A binder for this site on actin-related protein 2/3 complex subunit 5, from Triparma, must cover the greasy side chains of a largely helical surface without stranding the polar and charged groups among them. The binder here is a nanobody. All structures and outcomes are computed, so each verdict reflects a predicted interface and no measured affinity.

Target sequence: MSSEEEISAAVNARKGKVAGMLSGDKTSALRVALTDPPVTSKNPDTKAINCNTVGDVITAVGESDIDSVIEKLEMAECDILMKYIYKLLGDTSHSDKSGVMLKWHAKLLKKTGMGSIVRSMTDRKTV

Starting nanobody: EVQLVESGGGVVQPGGSLRLSCVASRITSSMKIMAWYRQTPGNQRDWLATIIKSGATAYADSVKGRFTVSRDNAKNTVYLQMNSLRPEDTALYYCRDDWNGYWGQGTLVTVSS

Structure prediction before any mutation:
């Protein structure tokens, strides 16, 4: 089990790596952002950093590209992404981006079906 | 604990309209993310529409332009306005609190001539 300091370091390193990738291959940026989510962290600020990192990627993806990005994700990555989308939708500090999040929500459900919603909400490993 | 009660289902002819209601108990629900689903016999439940607390919405392609989800936060109620109904819309319709994971019991919609 990683220490809180190790988790925070990994999350901040991931944020920086993703930021550098946003001018390029956004599918790869998203997959990096979804890697090793800080589910064991006890610090909500650490969790929020990675959530915002995911949010930055999905808002940077153009609407016409969303389907092609989702097509390249593995089902496990889709489940993690669904957790982040729900967290972003439920967080009032992201209300100005809810339209983008709802587009991703709808398109992701088209691929995953309702099963992803059930899995993401019953899983105790919270992002 | 959240309890969701759907109503408004019935029999309607093709091209007709129905308005479904979903009333949420207020014990633990904030109604942050509410959604409508439907289920035909022998199949999984299909997502139709989502509405979040701010009123922003999303729709499945199969119902976009025909169905409208709305909410009245003062009444803890979510609505589904269904227009231009088709026989393939025949299903048991469920409201779900997607944030908390609670389902309603469903209301039956039959579209038949």
């Amino acid at each position: 089990m990683s220490s809180e300091e190790e988790i925070s370091a990994a999350v901040n390193a991931r944020k920086g790596k993703v930021a550098g990738m946003l001018s390029g291959d956004k599918t790869s940026a998203l997959r990096v952002a979804l890697t090793d989510p800080p589910v064991t962290s006890k610090n909500p600020d650490t969790k929020a950093i990675n959530c915002n990192t995911v949010g930055d990627v999905i808002t940077a993806v153009g609407e016409s590209d969303i389907d092609s990005v989702i097509e390249k994700l593995e089902m496990a990555e889709c489940d993690i992404l669904m957790k982040y989308i729900y967290k972003l939708l439920g967080d009032t500090s992201h209300s100005d981006k809810s339209g983008v999040m709802l587009k991703w929500h709808a398109k992701l459900l088209k691929k995953t079906g309702m099963g992803s919603i059930v899995r993401s909400m019953t899983d105790r490993k919270t992002v | 604990e959240v309890q969701l009660v759907e109503s408004g289902g019935g029999v309607v002819q093709p091209g007709g309209s129905l308005r479904l209601s979903c009333v949420a108990s207020r014990i633990t629900s904030s109604m942050k993310i509410m959604a409508w689903y439907r289920q035909t016999p022998g199949n999984q439940r299909d997502w139709l529409a989502t509405i979040i607390k701010s009123g922003a919405t999303a729709y499945a392609d199969s119902v976009k332009g025909r169905f409208t989800v709305s909410r009245d936060n003062a009444k803890n109620t979510v609505y589904l306005q269904m227009n231009s109904l088709r026989p393939e819309d025949t299903a048991l319709y469920y409201c779900r609190d997607d944030w908390n994971g609670y389902w309603g019991q469903g209301t039956l919609v039959t579209v038949s001539s």

Numbering runs sequentially along each chain, without an antibody scheme. Mutations are always in the binder, and each mutant is built from and compared with the best design so far.

Initially, the binder's framework meets the target's helices: Trp47 lies against His105, Ala106 and Leu109, while Tyr37, Arg45 and Trp103 gather around Met114. Binder Asp61 forms a salt bridge with target Lys110. The binding loops, CDR1 to CDR3, cover target Tyr86, Leu89, Gly90 and Leu102.

The first mutant has valine in place of Ile33, a CDR1 residue resting on target Tyr86 and Leu89. With valine, predicted binding is diminished. The complex cannot be modelled reliably, but a side chain one carbon shorter may leave this hydrophobic patch underfilled.

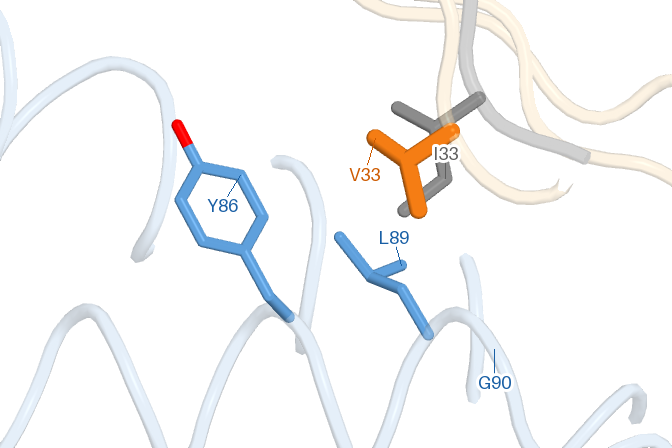
Valine in place of Ile33 near target Tyr86, Leu89 and Gly90, with the old side chain gray, the new one orange and target residues blue. In every panel, a dashed line is a polar contact in that particular model; the discussion ignores those that don't recur across predictions.

Leucine in place of Ile33 presents the same patch with an isomer. The prediction is reduced binding. No dependable pose emerges; since the volume is unchanged, the position of the branch probably matters.

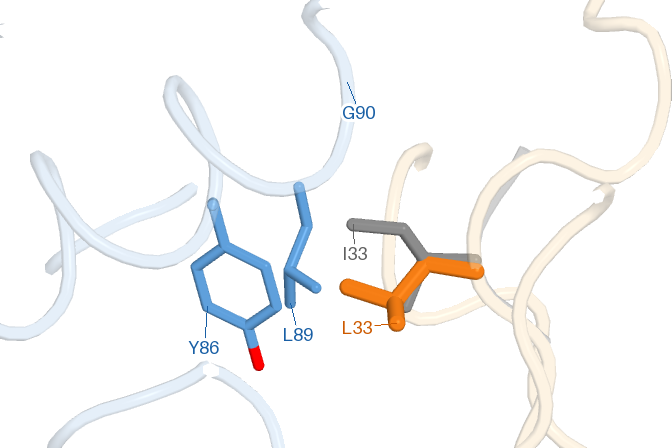
Leucine in place of Ile33, with target Tyr86, Leu89 and Gly90.

Phenylalanine in place of Ile33 offers Tyr86 and Leu89 an aromatic ring. It gives looser computed binding than the starting design. Its placement is also uncertain, and the three replacements together suggest a need for isoleucine's shape beyond hydrophobicity alone.

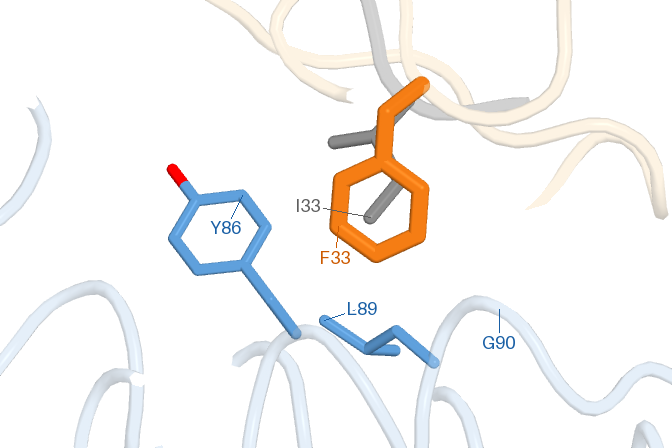
Phenylalanine in place of Ile33, with target Tyr86, Leu89 and Gly90.

The next mutant combines arginine in place of Thr57 in CDR2 with aspartate in place of Arg96 in CDR3. The old residues only graze target Leu102 and Ile117, respectively. Predicted binding is weaker with this pair. Both alter charge beside hydrophobic groups, but no reliable pose is available and their effects cannot be separated.

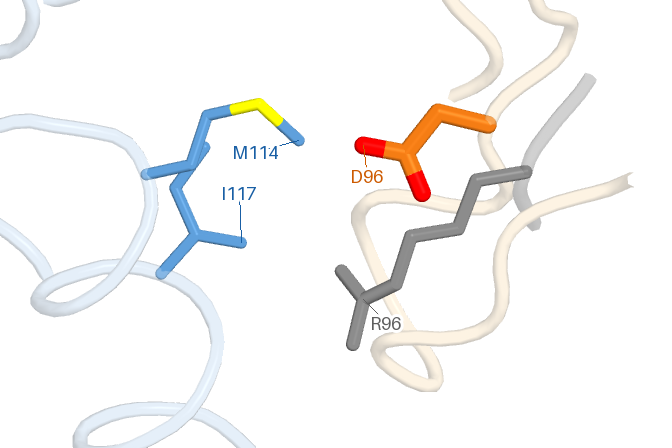
Aspartate in place of Arg96, with target Met114 and Ile117.

Tyrosine in place of Lys53 changes a CDR2 residue with no stable target contact. The predicted effect is enhanced binding, and this mutant becomes the best design so far. Tyr53 lies against target Gly90, Asp91, Thr92 and Ser95 and hydrogen-bonds to the Asp91 backbone. A broad ring with a polar tip probably suits this junction of helix and loop, where backbone is accessible.

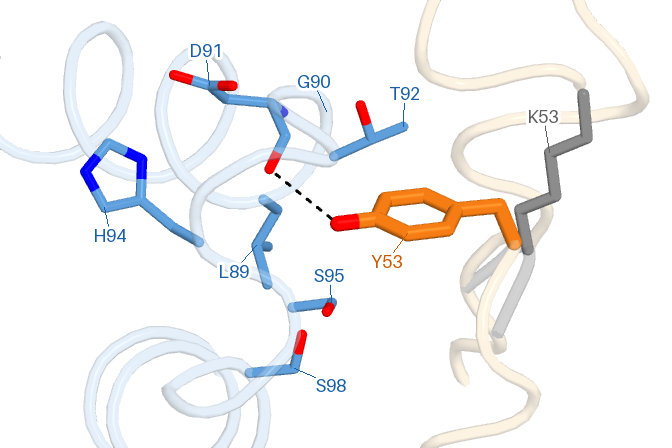
Tyrosine in place of Lys53, with target Leu89 to Thr92, His94, Ser95 and Ser98.

With Tyr53 retained, valine in place of Ile33 is paired with methionine in place of Ile52 in CDR2. Both isoleucines contact target Leu89, and Ile33 also meets Tyr86. Compared with the best design so far, the pair gives much looser predicted binding. The pose is unresolved. Disturbing Leu89 from both sides may be costly, although methionine's own share is unknown.

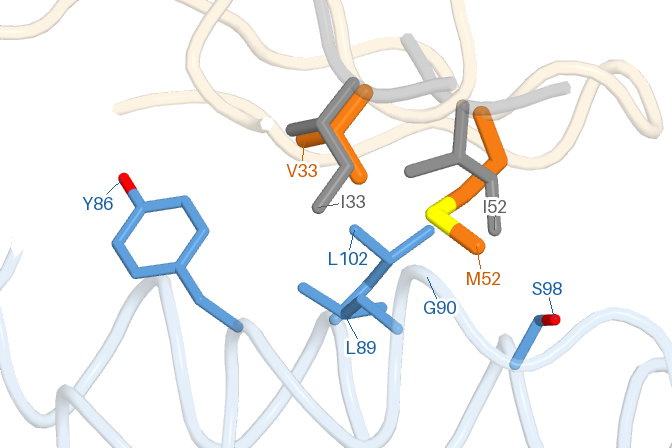
Methionine in place of Ile52 and valine in place of Ile33, with target Tyr86, Leu89, Gly90, Ser98 and Leu102.

Serine in place of Lys32 shortens a CDR1 residue that brushes target Gly90. In its presence, modelled binding is greatly diminished. There is no trustworthy pose, and so light an original contact does not explain the loss.

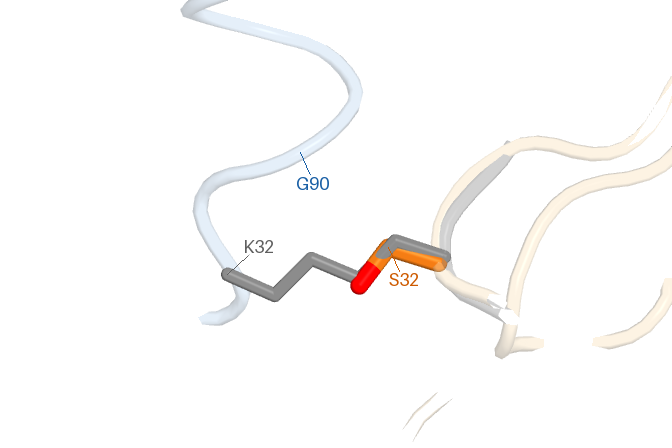
Serine in place of Lys32, with target Gly90.

Another mutant carries tyrosine in place of Thr50 in CDR2 and leucine in place of Asp98 in CDR3. Thr50 rests on target His105, while Asp98 contacts and hydrogen-bonds to target Tyr86. The prediction is sharply reduced binding. The arrangement is uncertain: the ring may crowd the helix, and leucine's side chain cannot hydrogen-bond, so either could be responsible.

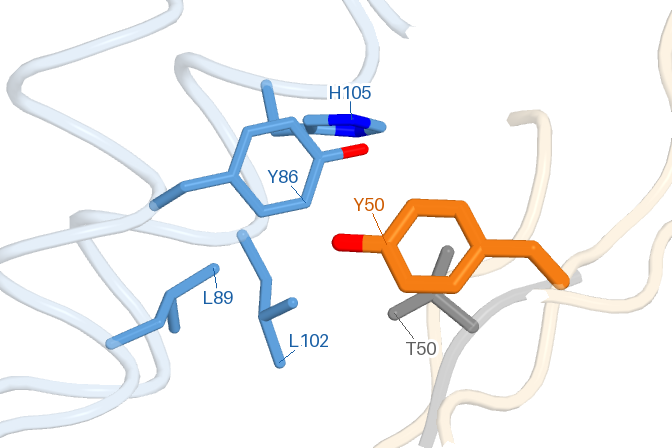
Tyrosine in place of Thr50, with target Tyr86, Leu89, Leu102 and His105.

Isoleucine in place of Ala56 enlarges a CDR2 residue in marginal contact with target Ser98 and Leu102. Computed binding is looser than for the best design so far. No pose is convincing, though a branched side chain may fit poorly this near the helix.

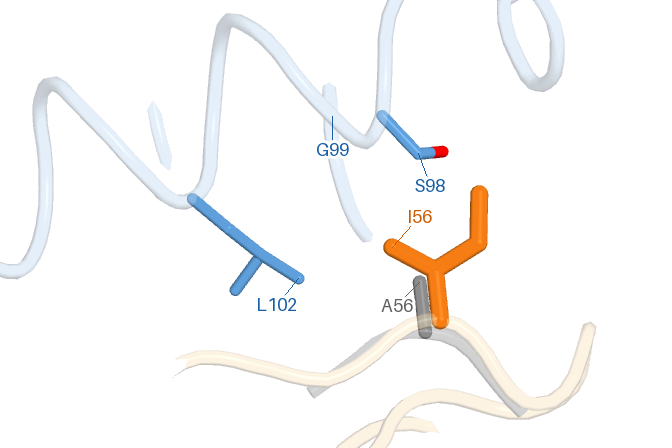
Isoleucine in place of Ala56, with target Ser98, Gly99 and Leu102.

Tyrosine in place of Ala58 puts a ring where a CDR2 methyl group sits against target Leu102. With it, binding is expected to be far weaker. The mutant cannot be placed with confidence, plausibly because the gap beside Leu102 is too narrow.

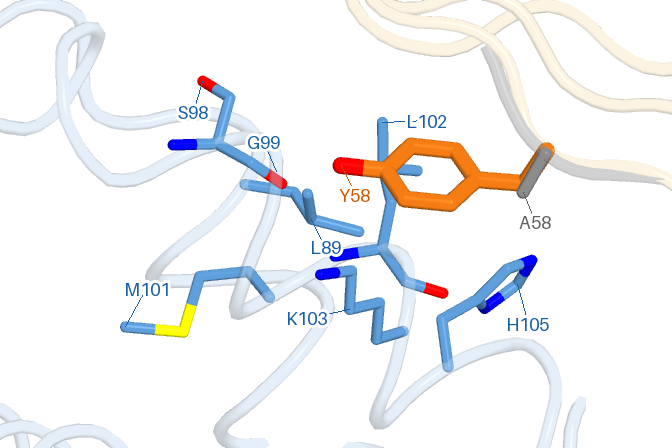
Tyrosine in place of Ala58, overlaid on the earlier design's pose, with target residues including Met101, Leu102, Lys103 and His105.

Tyrosine in place of Arg96 removes a charge that skims target Ile117 and Met121. The prediction is a reduction in binding. The pose is undetermined, and the old contacts do not reveal why an aromatic ring fails to help beside these hydrophobic residues.

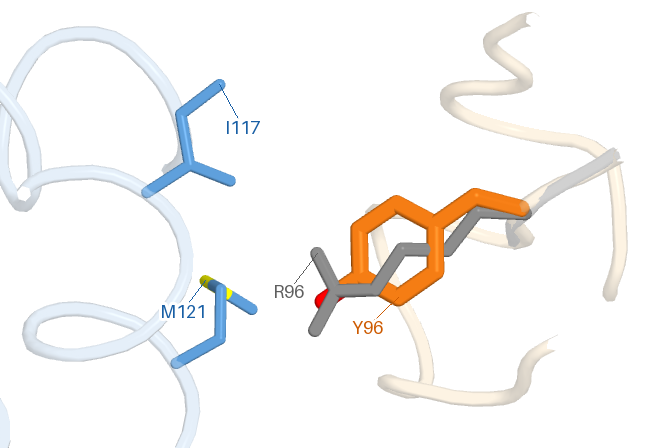
Tyrosine in place of Arg96, overlaid on the earlier design's pose, with target Ile117 and Met121.

Asparagine in place of Ser54 lengthens a CDR2 residue that scarcely reaches target Ser98. It produces much tighter predicted binding and joins Tyr53 in the best design so far. Asn54 hydrogen-bonds to Ser98 and to the target's Ser95 backbone. Binder Lys32 also gains a hydrogen bond to the target's Gly90 backbone, Ile33 meets Gly90, and Thr50 meets Leu102. The longer amide probably spans a gap that serine cannot, helping neighbouring residues settle.

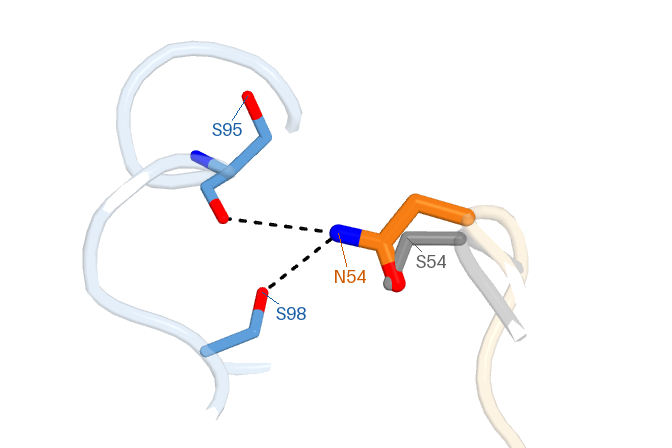
Asparagine in place of Ser54, with target Ser95 and Ser98.

Leucine in place of Ala56 revisits the light contact with target Ser98 and Leu102. In its presence, predicted binding is diminished. Leu56 presses on Ser98 and binder Ile52 gains contact with Leu102, but Asn54 loses its bond to the Ser95 backbone. As with isoleucine here, added bulk may displace the loop, outweighing any extra contact.

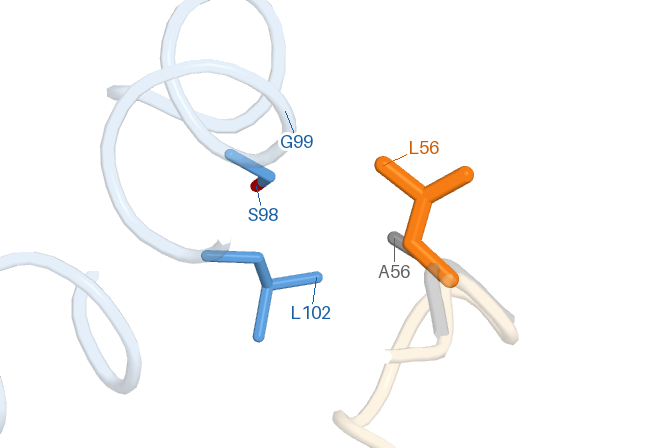
Leucine in place of Ala56, with target Ser98, Gly99 and Leu102.

Serine in place of Thr57 comes together with glycine in place of Ala58. Thr57 grazes target Leu102, and Ala58 rests against it. The pair is predicted to enhance binding, and both are carried forward. Each new residue touches Leu102 only lightly, so added contact does not explain the gain. Relief of crowding would agree with the tyrosine result at position 58, but neither mutation can be credited alone.

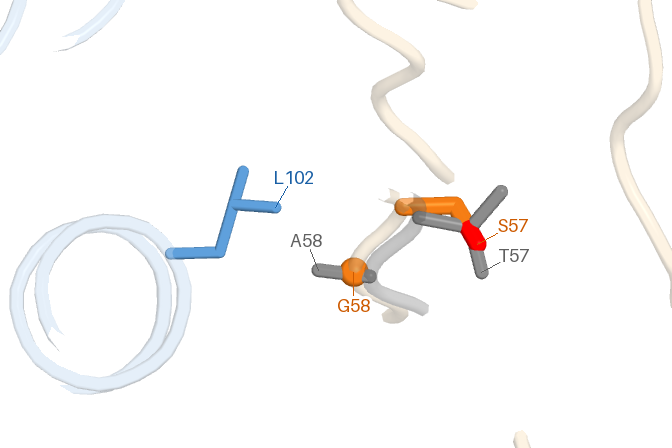
Glycine in place of Ala58 and serine in place of Thr57, with target Leu102.

Tryptophan in place of Asp98 replaces a small acid lying against target Tyr86. Relative to the best design so far, modelled binding is far looser. Trp98 keeps that contact and also reaches target Ile117, so the contacts alone do not account for the result. The large ring may strain CDR3.

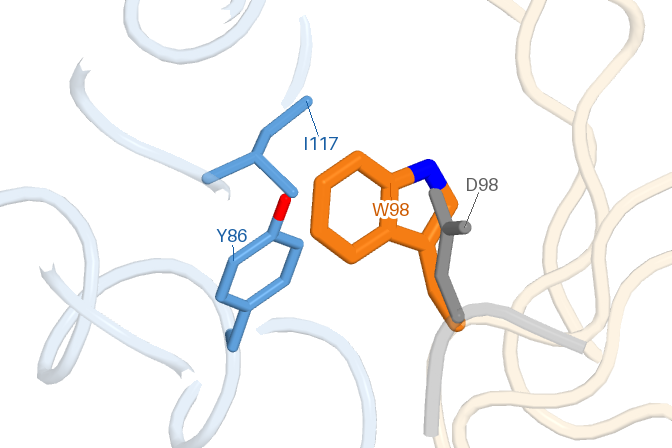
Tryptophan in place of Asp98, with target Tyr86 and Ile117.

Valine in place of Ile33 is next combined with lysine in place of Tyr53. Ile33 now touches target Tyr86, Leu89 and Gly90, and Tyr53 covers the adjoining loop. With both mutations, computed binding is diminished. Val33 retains only Tyr86, Lys53 merely brushes Thr92, and Lys32 loses its bond to Gly90, although binder Trp99 gains contact with Tyr86. Both mutations probably contribute, since each residue also fares worse in an earlier single comparison.

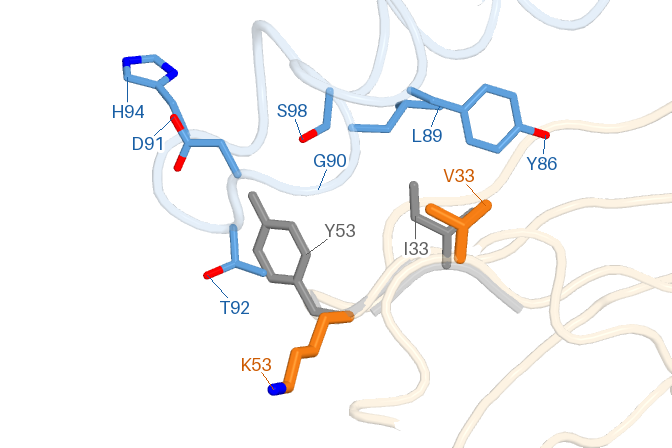
Lysine in place of Tyr53 and valine in place of Ile33, with target residues including Tyr86, Leu89, Gly90, Asp91 and Thr92.

Leucine in place of Tyr53 alters only the residue covering target Gly90, Asp91, Thr92 and Ser95. The predicted result is reduced binding. Leu53 makes just a glancing contact with Thr92, and the hydrogen bonds from position 53 to Asp91 and from Lys32 to Gly90 disappear, while Trp99 picks up target Lys87. Like lysine, leucine lacks the ring and hydroxyl that seem to anchor this region.

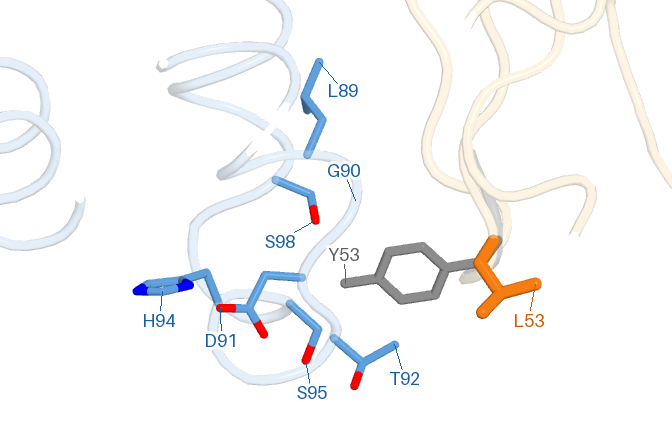
Leucine in place of Tyr53, with target Leu89 to Thr92, His94, Ser95 and Ser98.

Glycine in place of Ile52 is paired with glutamine in place of Tyr59, both in CDR2. Ile52 leans on target Leu89, whereas Tyr59 only skirts target Ala106. Against the best design so far, the pair yields much looser predicted binding. Gly52 has no lasting contact, and Gln59 remains peripheral. Binder Lys32, Ile33 and Tyr53 lose their interactions with Gly90, although Thr50 gains His105 and Ala56 gains Ser98. Uncovering Leu89 is a plausible cause, but the mutations are not separated.

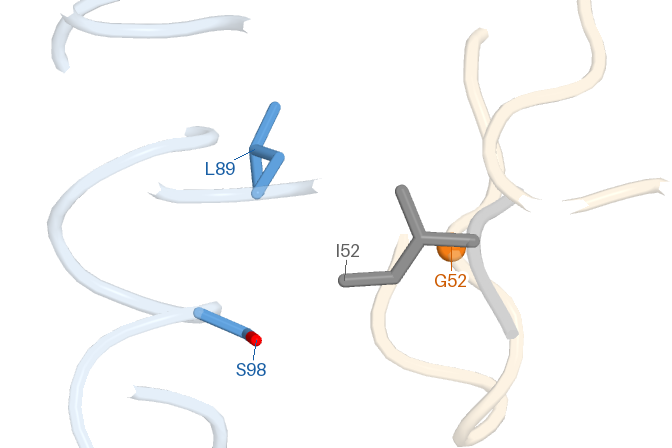
Glycine in place of Ile52, with target Leu89 and Ser98.

The best design overall carries Tyr53, Asn54, Ser57 and Gly58, all in CDR2. Its interface is modelled with confidence, and its predicted binding is far better than that of the starting nanobody.

Final nanobody: EVQLVESGGGVVQPGGSLRLSCVASRITSSMKIMAWYRQTPGNQRDWLATIIYNGASGYADSVKGRFTVSRDNAKNTVYLQMNSLRPEDTALYYCRDDWNGYWGQGTLVTVSS

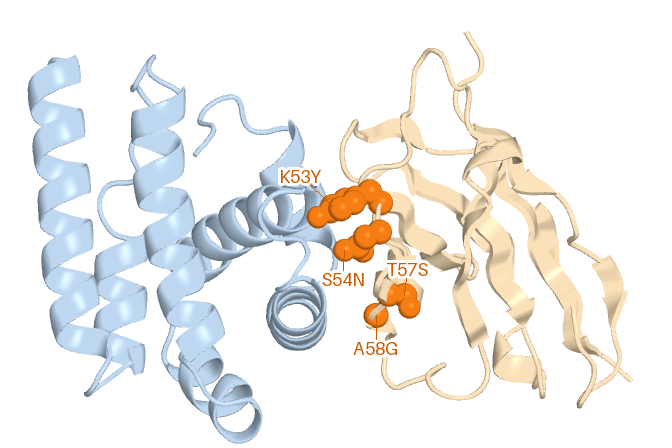
The whole final complex, with the target pale blue, the binder pale orange and side chains that differ from the start as orange spheres.

For this target, the predictions favor isoleucine at binder position 33 against Tyr86, Leu89 and Gly90, and probably at position 52 against Leu89. At the target's polar loop and adjoining helix ends, they favor Lys32 bonding to the Gly90 backbone, Tyr53 providing a ring and a bond to the Asp91 backbone, and Asn54 bonding to Ser98. Near target Leu102, they favor small side chains at binder positions 56 to 58, with Thr50 retained.

The binder's Tyr37, Trp47 and Trp103 cover the helical surface from His105 to Ile117, its Trp99 meets Gly90, and its Asp61 pairs with Lys110; these contacts persist but are untested by mutation. The predictions disfavor reshaping Ile33, shortening Lys32, replacing Arg96 with tyrosine, and adding bulk at positions 56, 58 or 98, even where a larger side chain touches more of the target.